# An antibody Fv at the acidic loop of a Pedobacter transcriptional regulator

One glutamate stands out on this surface. It lies in a short acidic stretch, close to several lysines, and both antibody chains reach it. A binder here has to satisfy negative and positive charge within a few residues of each other.

The target is a helix-turn-helix transcriptional regulator from Pedobacter, possibly one domain of it; proteins of this class typically bind DNA. The binder is an antibody Fv, with its heavy chain marked H: and its light chain L:.

Target sequence: MKKEAGIVIKAIRLRLGYKQEYVAQKINISASLLGHIENGRVGLDIDKLYLLANLYHVLPRNILEIAIELYKNKTEDGLDRAISYITTK

Starting Fv: VH: EVQLVESGGGLVQPGGSLRLSCATSGFTFSDYTMSWVRQPPGKALEWLGFIRSKANGETTEYSASVKGRFSISRDNSQSILYLQMNTLRAEDSATYYCAREFSHSNVIAYWGQGTSVTVSS VL: DIVMTQSPSSLAVSAGEKVTMSCKSSQSLYDEDDGTNYLAWYQQKPGQSPKLLIYWASTRHSGVPDRFTGSGSGTDFTLTINGVQAEDLAVYYCKQYYSLYTFGGGTKLELK

Folding the sequences together gives this model.
């Protein structure tokens, strides 16, 4: 699931227009580590999930739900619509 | 299920014109950037151009190889993509594919099965 | 215009071997603000339409087997197949999508 979680947080960041270095600074990690988390090389831990959710103004559970759905459905189709829904509330 | 079905290919003489269609279903067509890509027999893929989604103004961009000769349009009410090809040459002979992007990444992800165009006297 | 160069043009391997193939761009495909390399890999089996394997240089499209790995950054990119299987026989294309789109010339993978 670390691949799917990485795809979801990267897609959210890109939709919100945030620079990778800005987000990394805000959650007190290196841009390199955030890049590894986003490409699925390093797992997204619960502490970082919480910090990213706060920064992105979304619920941590919504990030997890989208990642689980991506894992189950084996396609990124519909990901943008799901992210749009949670980022406009 | 996402479906892309190209049609309108055939034999045409040099200097002639041809319009290809791509009928789409299984997604909200107007939300997506759409591309045309061709492949001459036994050769590499060549991107020809795209037309942006309705939200992004339906503007077009073209490769240098076809700019000025080819024109992309879309009918969002019928969910059909078009390629108008003018001043056709022998090197335009290829299989022509309709393609759709993932919107989250802007990467081409879905392809039709292609329609064949042969330019020959 | 961004030129994409793939090498080798073809290679033949035995099933189970590790394969690497190269894709090089004439300009960097890395967007420093996004933290993203706009490079994709496609597989085209004989008589079929292309299929997406990898995007953002190293992200496997969902459902693509773990034996496919994309790596590299900037101008130099690699597709690796760890343990080639018979169904992997295809032509592989890279594509930049940093500025418009450009495909590479392809690498044909054959079994010995």
């Amino acid at each position: 699931m670390k691949k799917e979680a990485g795809i979801v947080i990267k897609a959210i960041r890109l939709r919100l227009g945030y620079k990778q270095e800005y987000v990394a600074q805000k959650i007190n990690i290196s841009a390199s580590l955030l890049g590894h988390i986003e490409n699925g090389r390093v797992g997204l831990d619960i502490d970082k999930l919480y910090l990213l959710a706060n920064l992105y103004h979304v619920l941590p559970r919504n990030i997890l739900e989208i990642a689980i759905e991506l894992y189950k459905n084996k396609t990124e189709d519909g990901l943008d619509r799901a992210i749009s829904y949670i980022t406009t509330k | 299920e996402v479906q892309l079905v190209e049609s309108g290919g055939g034999l045409v003489q040099p200097g002639g014109s041809l319009r290809l269609s791509c009928a789409t279903s299984g997604f909200t067509f107007s939300d997506y950037t759409m591309s045309w890509v061709r492949q001459p027999p036994g050769k590499a893929l060549e991107w020809l151009g795209f037309i942006r989604s309705k939200a992004n103004g339906e503007t077009t961009e073209y490769s240098a190889s076809v700019k000025g000769r080819f024109s992309i349009s879309r009918d969002n009410s019928q969910s059909i993509l078009y390629l108008q090809m003018n001043t056709l040459r022998a090197e335009d002979s290829a299989t022509y594919y309709c393609a759709r992007e993932f919107s989250h990444s802007n990467v081409i992800a879905y392809w039709g099965q292609g329609t064949s165009v042969t330019v020959s006297s | 215009d961004i030129v994409m160069t793939q090498s080798p043009s073809s290679l033949a391997v035995s099933a189970g071997e590790k394969v690497t193939m190269s894709c090089k761009s004439s300009q960097s495909l890395y967007d420093e603000d996004d933290g993203t390399n706009y490079l994709a890999w496609y597989q085209q089996k004989p008589g079929q339409s292309p299929k997406l394997l990898i995007y953002w240089a190293s992200t496997r499209h969902s459902g693509v087997p773990d034996r496919f790995t994309g790596s590299g950054s900037g101008t130099d990119f690699t597709l690796t197949i760890n343990g080639v299987q018979a169904e992997d026989l295809a032509v592989y294309y890279c594509k930049q999508y940093y500025s418009l789109y450009t495909f590479g010339g392809g690498t044909k993978l054959e079994l010995k």

Numbering runs sequentially along each chain as shown, not by an antibody scheme. Structures and outcomes alike were computed: a structure prediction model's interface score, not a laboratory assay, decided how each mutant was judged.

The glutamate is Glu76. In the starting model it met H:Phe102, H:His104, L:Tyr55, L:His61 and L:Ser62. Asp77 and Asp80 continued the acidic patch under the heavy chain, while Lys10 and Lys19 lay under the light chain.

## CDR-L2 and CDR-H3 over the acidic loop

The first mutation was L:R60I, in CDR-L2. The mutant was predicted to gain affinity for the target, and it became the current lead. L:Arg60 had only grazed Lys3, Ile7 and Glu76, and L:Ile60 grazed the same three. The contacts therefore explain little; perhaps removing a positive charge from beside Lys3 helped.

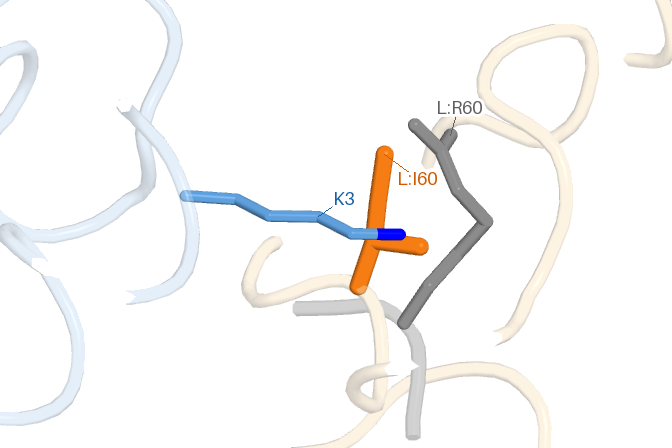
L:R60I beside Lys3 of the target, with the old side chain in gray, the new one in orange and the target in blue. These views use one predicted model apiece and draw its polar contacts as dashes; the text follows the consensus of the predictions, so the two can differ.

Next came H:F102R + L:W56Y, pairing the tip of CDR-H3 with CDR-L2. Predicted annotation: strongly affinity-reducing, so the current lead stood. H:Phe102 had lain against Glu76 and Asp77, and L:Trp56 against Lys10 and Leu14. Neither new side chain was placed reliably by the model, so its contacts cannot explain the drop. The arginine's charge suited the acidic loop on paper, yet the pair fared badly, and the two mutations cannot be separated.

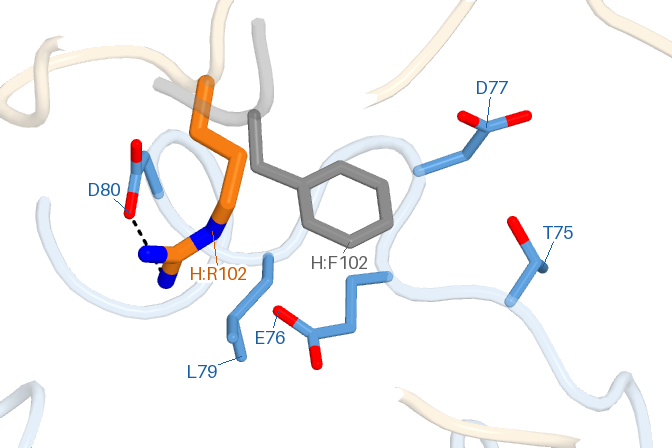
H:F102R near Thr75, Glu76, Asp77, Leu79 and Asp80.

The H:R100Y + L:H61K mutant again combined CDR-H3 with CDR-L2. Its interface was plausibly more stable than that of the current lead, and both mutations were carried forward. H:Arg100 gave up a salt bridge with Asp77, and H:Tyr100 made no lasting contact. L:His61 had hydrogen-bonded to Glu76 and touched Thr75; L:Lys61 only skimmed Lys3 and Glu76. The gains lay elsewhere: H:Tyr32 now rested on Asp80, the H:Ser103 backbone hydrogen-bonded to Asp80, and the L:Ile60 backbone to Lys3. These may account for the improvement, but the credit cannot be divided between the mutations.

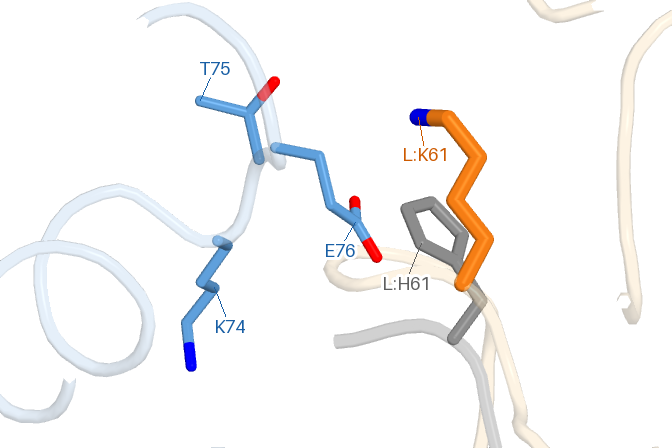
L:H61K near Lys74, Thr75 and Glu76.

## CDR-H1 and CDR-L1 at opposite ends of the site

H:Y32F + L:D34E touched CDR-H1 and CDR-L1 together. The mutant was predicted to lose affinity for the target, and the current lead was kept. L:Glu34 preserved what L:Asp34 had done, a backbone hydrogen bond to Arg13 and packing against Leu14. H:Phe32, lacking tyrosine's hydroxyl, made only slight contact with Asp80. Backbone hydrogen bonds from L:Ile60 to Lys3 and between L:Gly63 and Lys74 also disappeared. The weaker heavy-chain contact may have contributed, though the pair was not separated.

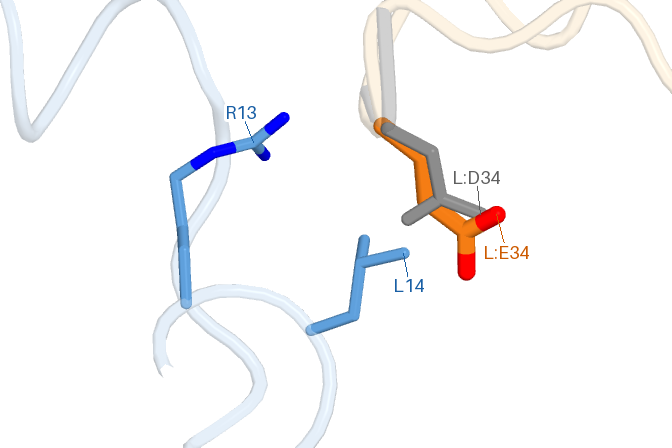
L:D34E near Arg13 and Leu14.

H:Y32R + L:D33E returned to the same two loops. Predicted annotation: strongly affinity-reducing; the current lead was unchanged. H:Arg32 still covered Asp80 and added a salt bridge to it. L:Glu33, one carbon longer than L:Asp33, kept its packing on Lys19 and its backbone pairing with Gln20 but lost the salt bridge to Lys19. The L:Gly63 backbone bond to Lys74 went too. One salt bridge was apparently no substitute for the contacts lost, although neither mutation can be blamed alone.

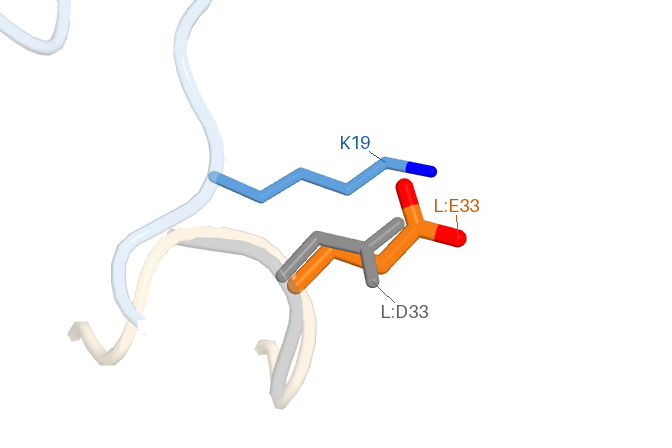
L:D33E near Lys19.

## The CDR-H3 core and its light-chain neighbors

H:H104L was a single mutation in the middle of CDR-H3. The resulting interface was plausibly much less stable than that of the current lead, and the mutation was dropped. H:His104 had packed against Ala11, Leu79 and Asp80, with a backbone hydrogen bond to Asp80. Leucine kept that backbone bond but shifted its packing to Arg15, Asp80 and Ile83. A likely reason is polarity: a purely greasy side chain suits the acidic surroundings less well than histidine.

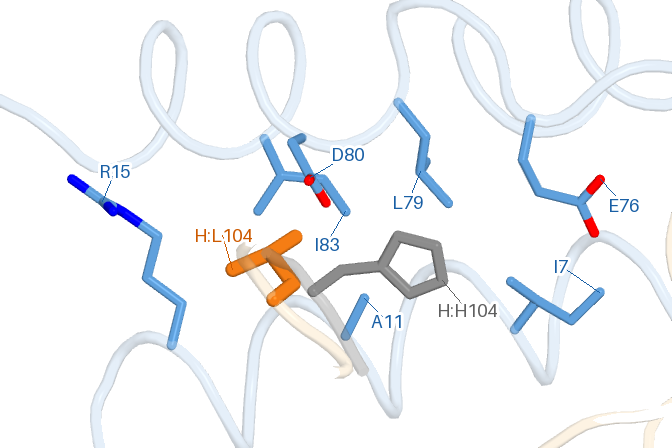
H:H104L near Ile7, Ala11, Arg15, Glu76, Leu79, Asp80 and Ile83.

H:Y110W + L:D33E paired the far end of CDR-H3 with CDR-L1. This mutant was predicted to lose affinity relative to the current lead, which stayed in place. Here L:Glu33 held every contact of L:Asp33, including the salt bridge to Lys19. H:Trp110 still lay against Asp77 but no longer hydrogen-bonded to it as H:Tyr110 had. Losing that polar contact is a plausible cause, but the mutations were made together.

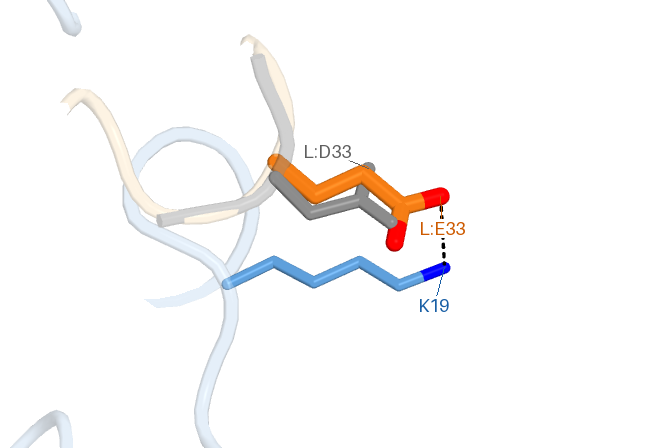
L:D33E near Lys19, as modelled alongside H:Y110W.

H:F102L + L:S62G trimmed a side chain on each chain. Predicted annotation: affinity-neutral, and the current lead was retained. H:Leu102 covered Glu76 much as H:Phe102 had. L:Gly62 lost the packing of L:Ser62 on Lys74 and Thr75 but kept the backbone hydrogen bond to Glu76. The surviving contacts with Glu76 may explain why so little changed.

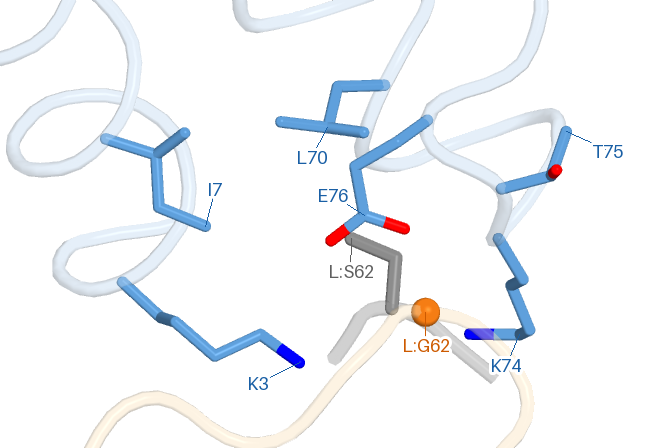
L:S62G near Lys3, Ile7, Leu70, Lys74, Thr75 and Glu76.

L:T36G, in CDR-L1, was tested alone. The interface was plausibly less stable than before, so L:Thr36 stayed. It had hydrogen-bonded to Lys10 and packed against it; glycine, with no side chain, merely grazed that lysine. The neighboring L:Gly35 backbone picked up a hydrogen bond to Lys10, while the L:Gly63 bond to Lys74 was lost. The replacement contact evidently did not make up for the missing side chain.

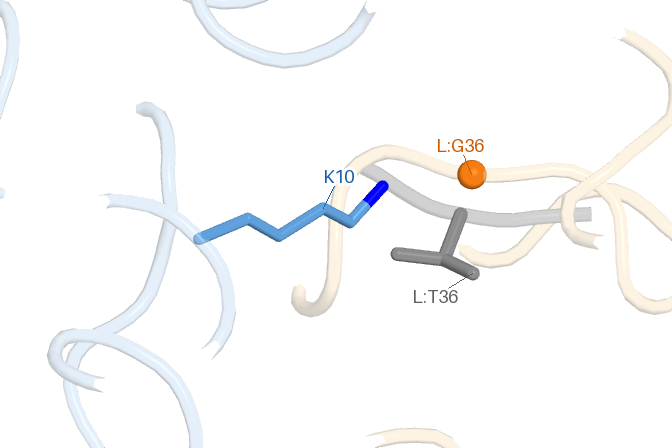
L:T36G near Lys10.

## The CDR-H3 tip and its partner in CDR-L2

H:F102Y added a single hydroxyl at the tip of CDR-H3. The mutant was predicted to gain affinity for the target and became the current lead. H:Tyr102 remained against Glu76, as H:Phe102 had been, and added a hydrogen bond to Asp77. H:Tyr32 also gained one to Asp80. The likely reason is that tyrosine keeps the aromatic ring while offering a polar group to an acidic neighbor.

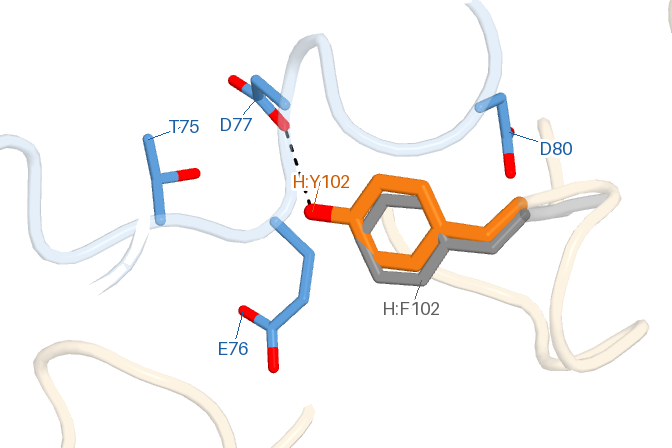
H:F102Y near Thr75, Glu76, Asp77 and Asp80.

L:K61H restored the starting residue at this CDR-L2 position. Predicted annotation: affinity-neutral, and the current lead kept its lysine. L:Lys61 had only skimmed Lys3, Thr75 and Glu76, whereas L:His61 settled against Glu76. H:His104 moved its side-chain hydrogen bond from Asp80 to Glu76, and H:Tyr102 lost its bond to Asp77. Gains and losses seem roughly to have cancelled.

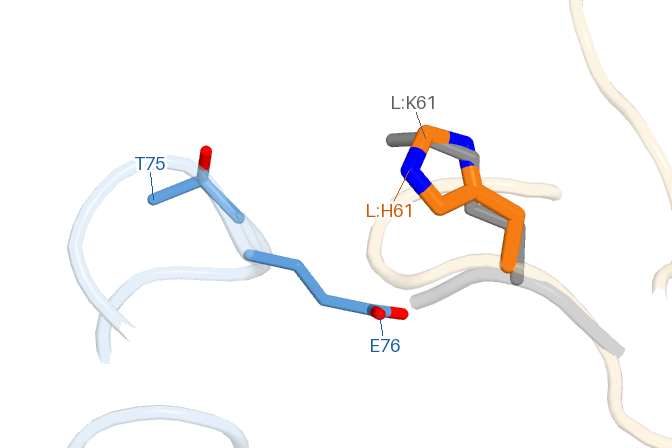
L:K61H near Thr75 and Glu76.

H:H104I tried a branched hydrophobic side chain in the core of CDR-H3. Its interface was plausibly less stable than that of the current lead, and histidine was retained. H:His104 had packed on Ala11, Glu76 and Leu79 and hydrogen-bonded to Asp80 through both backbone and side chain. Isoleucine kept the backbone bond but could not replace the side-chain one, and it leaned on Ala11, Asp80 and Ile83. The H:Tyr32 bond to Asp80 also vanished, while L:Lys61 gained a salt bridge with Glu76. Lost polarity beside Asp80 is the simplest explanation.

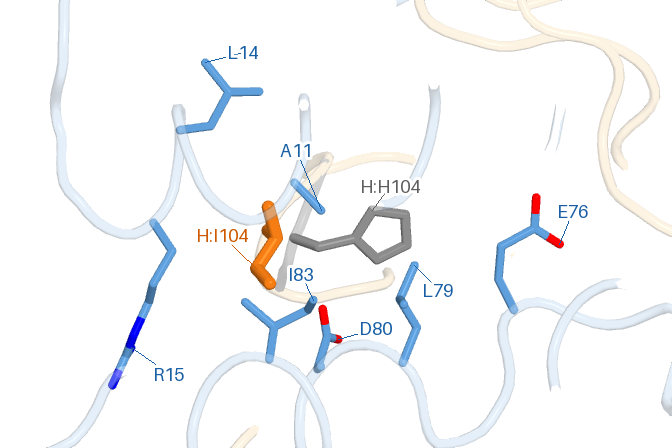
H:H104I near Ala11, Leu14, Arg15, Glu76, Leu79, Asp80 and Ile83.

H:Y102L put leucine at the CDR-H3 tip, this time alone. The mutant was predicted to lose affinity for the target, leaving the current lead in place. H:Leu102 still covered Glu76 but had no hydrogen bond to offer Asp77. H:Tyr32 lost its bond to Asp80, H:Tyr110 its packing on Asp77 and L:Tyr55 its packing on Glu76; a new salt bridge joined L:Lys61 to Glu76. The missing hydroxyl probably mattered.

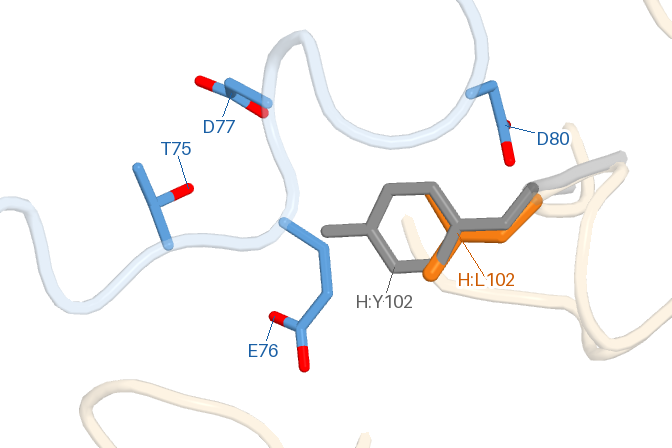
H:Y102L near Thr75, Glu76, Asp77 and Asp80.

## CDR-L1, CDR-L2 and the CDR-H3 tip

L:D33I + L:S58Q changed both light-chain loops. Predicted annotation: strongly affinity-reducing, so neither mutation was kept. L:Ile33 still packed on Lys19 and paired with the Gln20 backbone, but, being uncharged, it lost the salt bridge to Lys19. L:Ser58 had just touched Asn39; L:Gln58 hydrogen-bonded to Arg41. L:Lys61 gained a salt bridge with Glu76, and the L:Ser62 side chain gained bonds to the backbones of Leu70 and Thr75. The lost charge pair at Lys19 is the likeliest cause, but the mutations were not isolated.

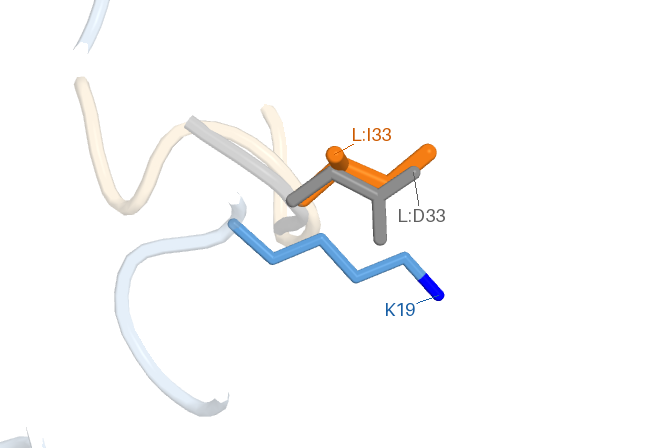
L:D33I near Lys19.

H:Y102P + L:S62N again joined the CDR-H3 tip to CDR-L2. The interface was plausibly less stable than that of the current lead, which was kept. L:Asn62 gained hydrogen bonds to Lys3 and to the backbones of Leu70 and Thr75. H:Pro102 moved onto Asp80, giving up both the packing on Glu76 and the bond to Asp77. Losing tyrosine's aromatic and polar contacts may have outweighed the gains, though the pair leaves this unsettled.

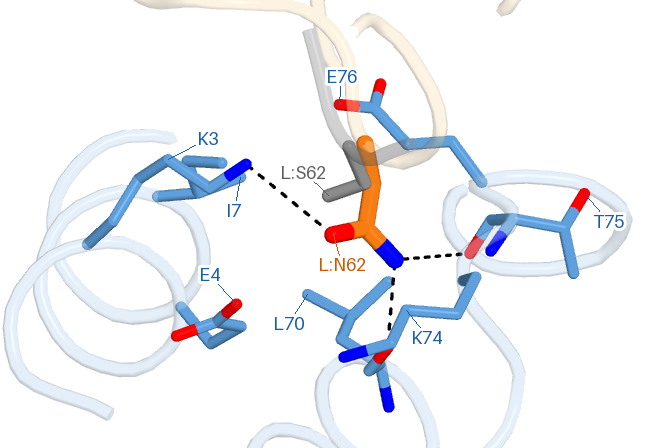
L:S62N near Lys3, Glu4, Ile7, Leu70, Lys74, Thr75 and Glu76.

H:Y102K placed a positive charge at the tip. This mutant was predicted to lose affinity, and H:Tyr102 remained. Lysine packed on Glu76 and formed a salt bridge with it, but the hydrogen bond to Asp77 was gone. H:His104 no longer packed on Glu76, and the L:Ile60 backbone lost its bond to Lys3. The new charge pair apparently did not repay those losses.

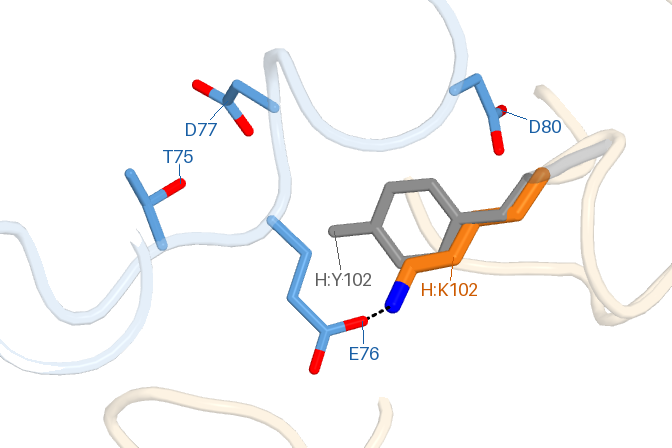
H:Y102K near Thr75, Glu76, Asp77 and Asp80.

## The finished interface

The overall best was the H:F102Y mutant, which also carried L:R60I, H:R100Y and L:H61K. It was predicted to be far better than the starting Fv.

Final Fv: VH: EVQLVESGGGLVQPGGSLRLSCATSGFTFSDYTMSWVRQPPGKALEWLGFIRSKANGETTEYSASVKGRFSISRDNSQSILYLQMNTLRAEDSATYYCAYEYSHSNVIAYWGQGTSVTVSS VL: DIVMTQSPSSLAVSAGEKVTMSCKSSQSLYDEDDGTNYLAWYQQKPGQSPKLLIYWASTIKSGVPDRFTGSGSGTDFTLTINGVQAEDLAVYYCKQYYSLYTFGGGTKLELK

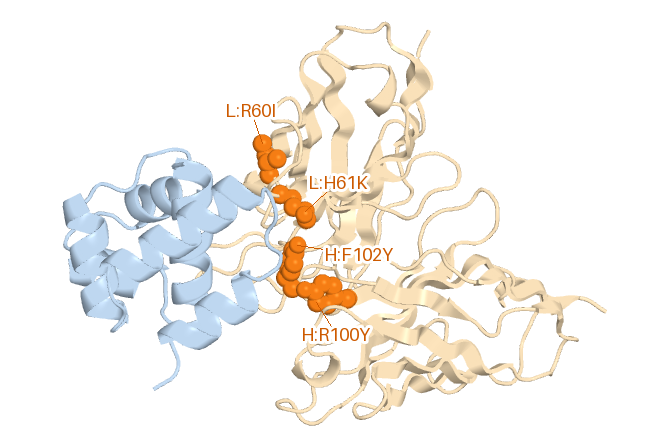
The whole final complex, with the target pale blue, the binder pale orange and the side chains that differ from the start as orange spheres.

## What this target wants from a binder

The predictions favor polar aromatic side chains over the acidic patch. At H:102, tyrosine did best: it covered Glu76 and reached Asp77. Phenylalanine, leucine and lysine each ranked lower in single-mutation comparisons, while arginine and proline failed only in pairs. H:104 favored histidine beside Asp80, since leucine and isoleucine both did worse. Tyrosine also looks suitable at H:32 and H:110, although every change there came with a second mutation.

Under the light chain, the predictions favor a small polar threonine at L:36 for Lys10 and an aspartate at L:33 for Lys19. The evidence for aspartate is less direct, because every mutant at L:33 carried another change. At L:60, isoleucine was preferred to arginine; at L:61, lysine and histidine were about equal in the later background.

What to avoid is greasy side chains at H:104, loss of the side chain at L:36, and the assumption that a positive charge will always pay off against the acids. Lysine at H:102 formed a salt bridge and still ranked lower, as did the pair containing arginine at H:32. On this surface, the predictions reward keeping the whole network of contacts over adding one strong pair.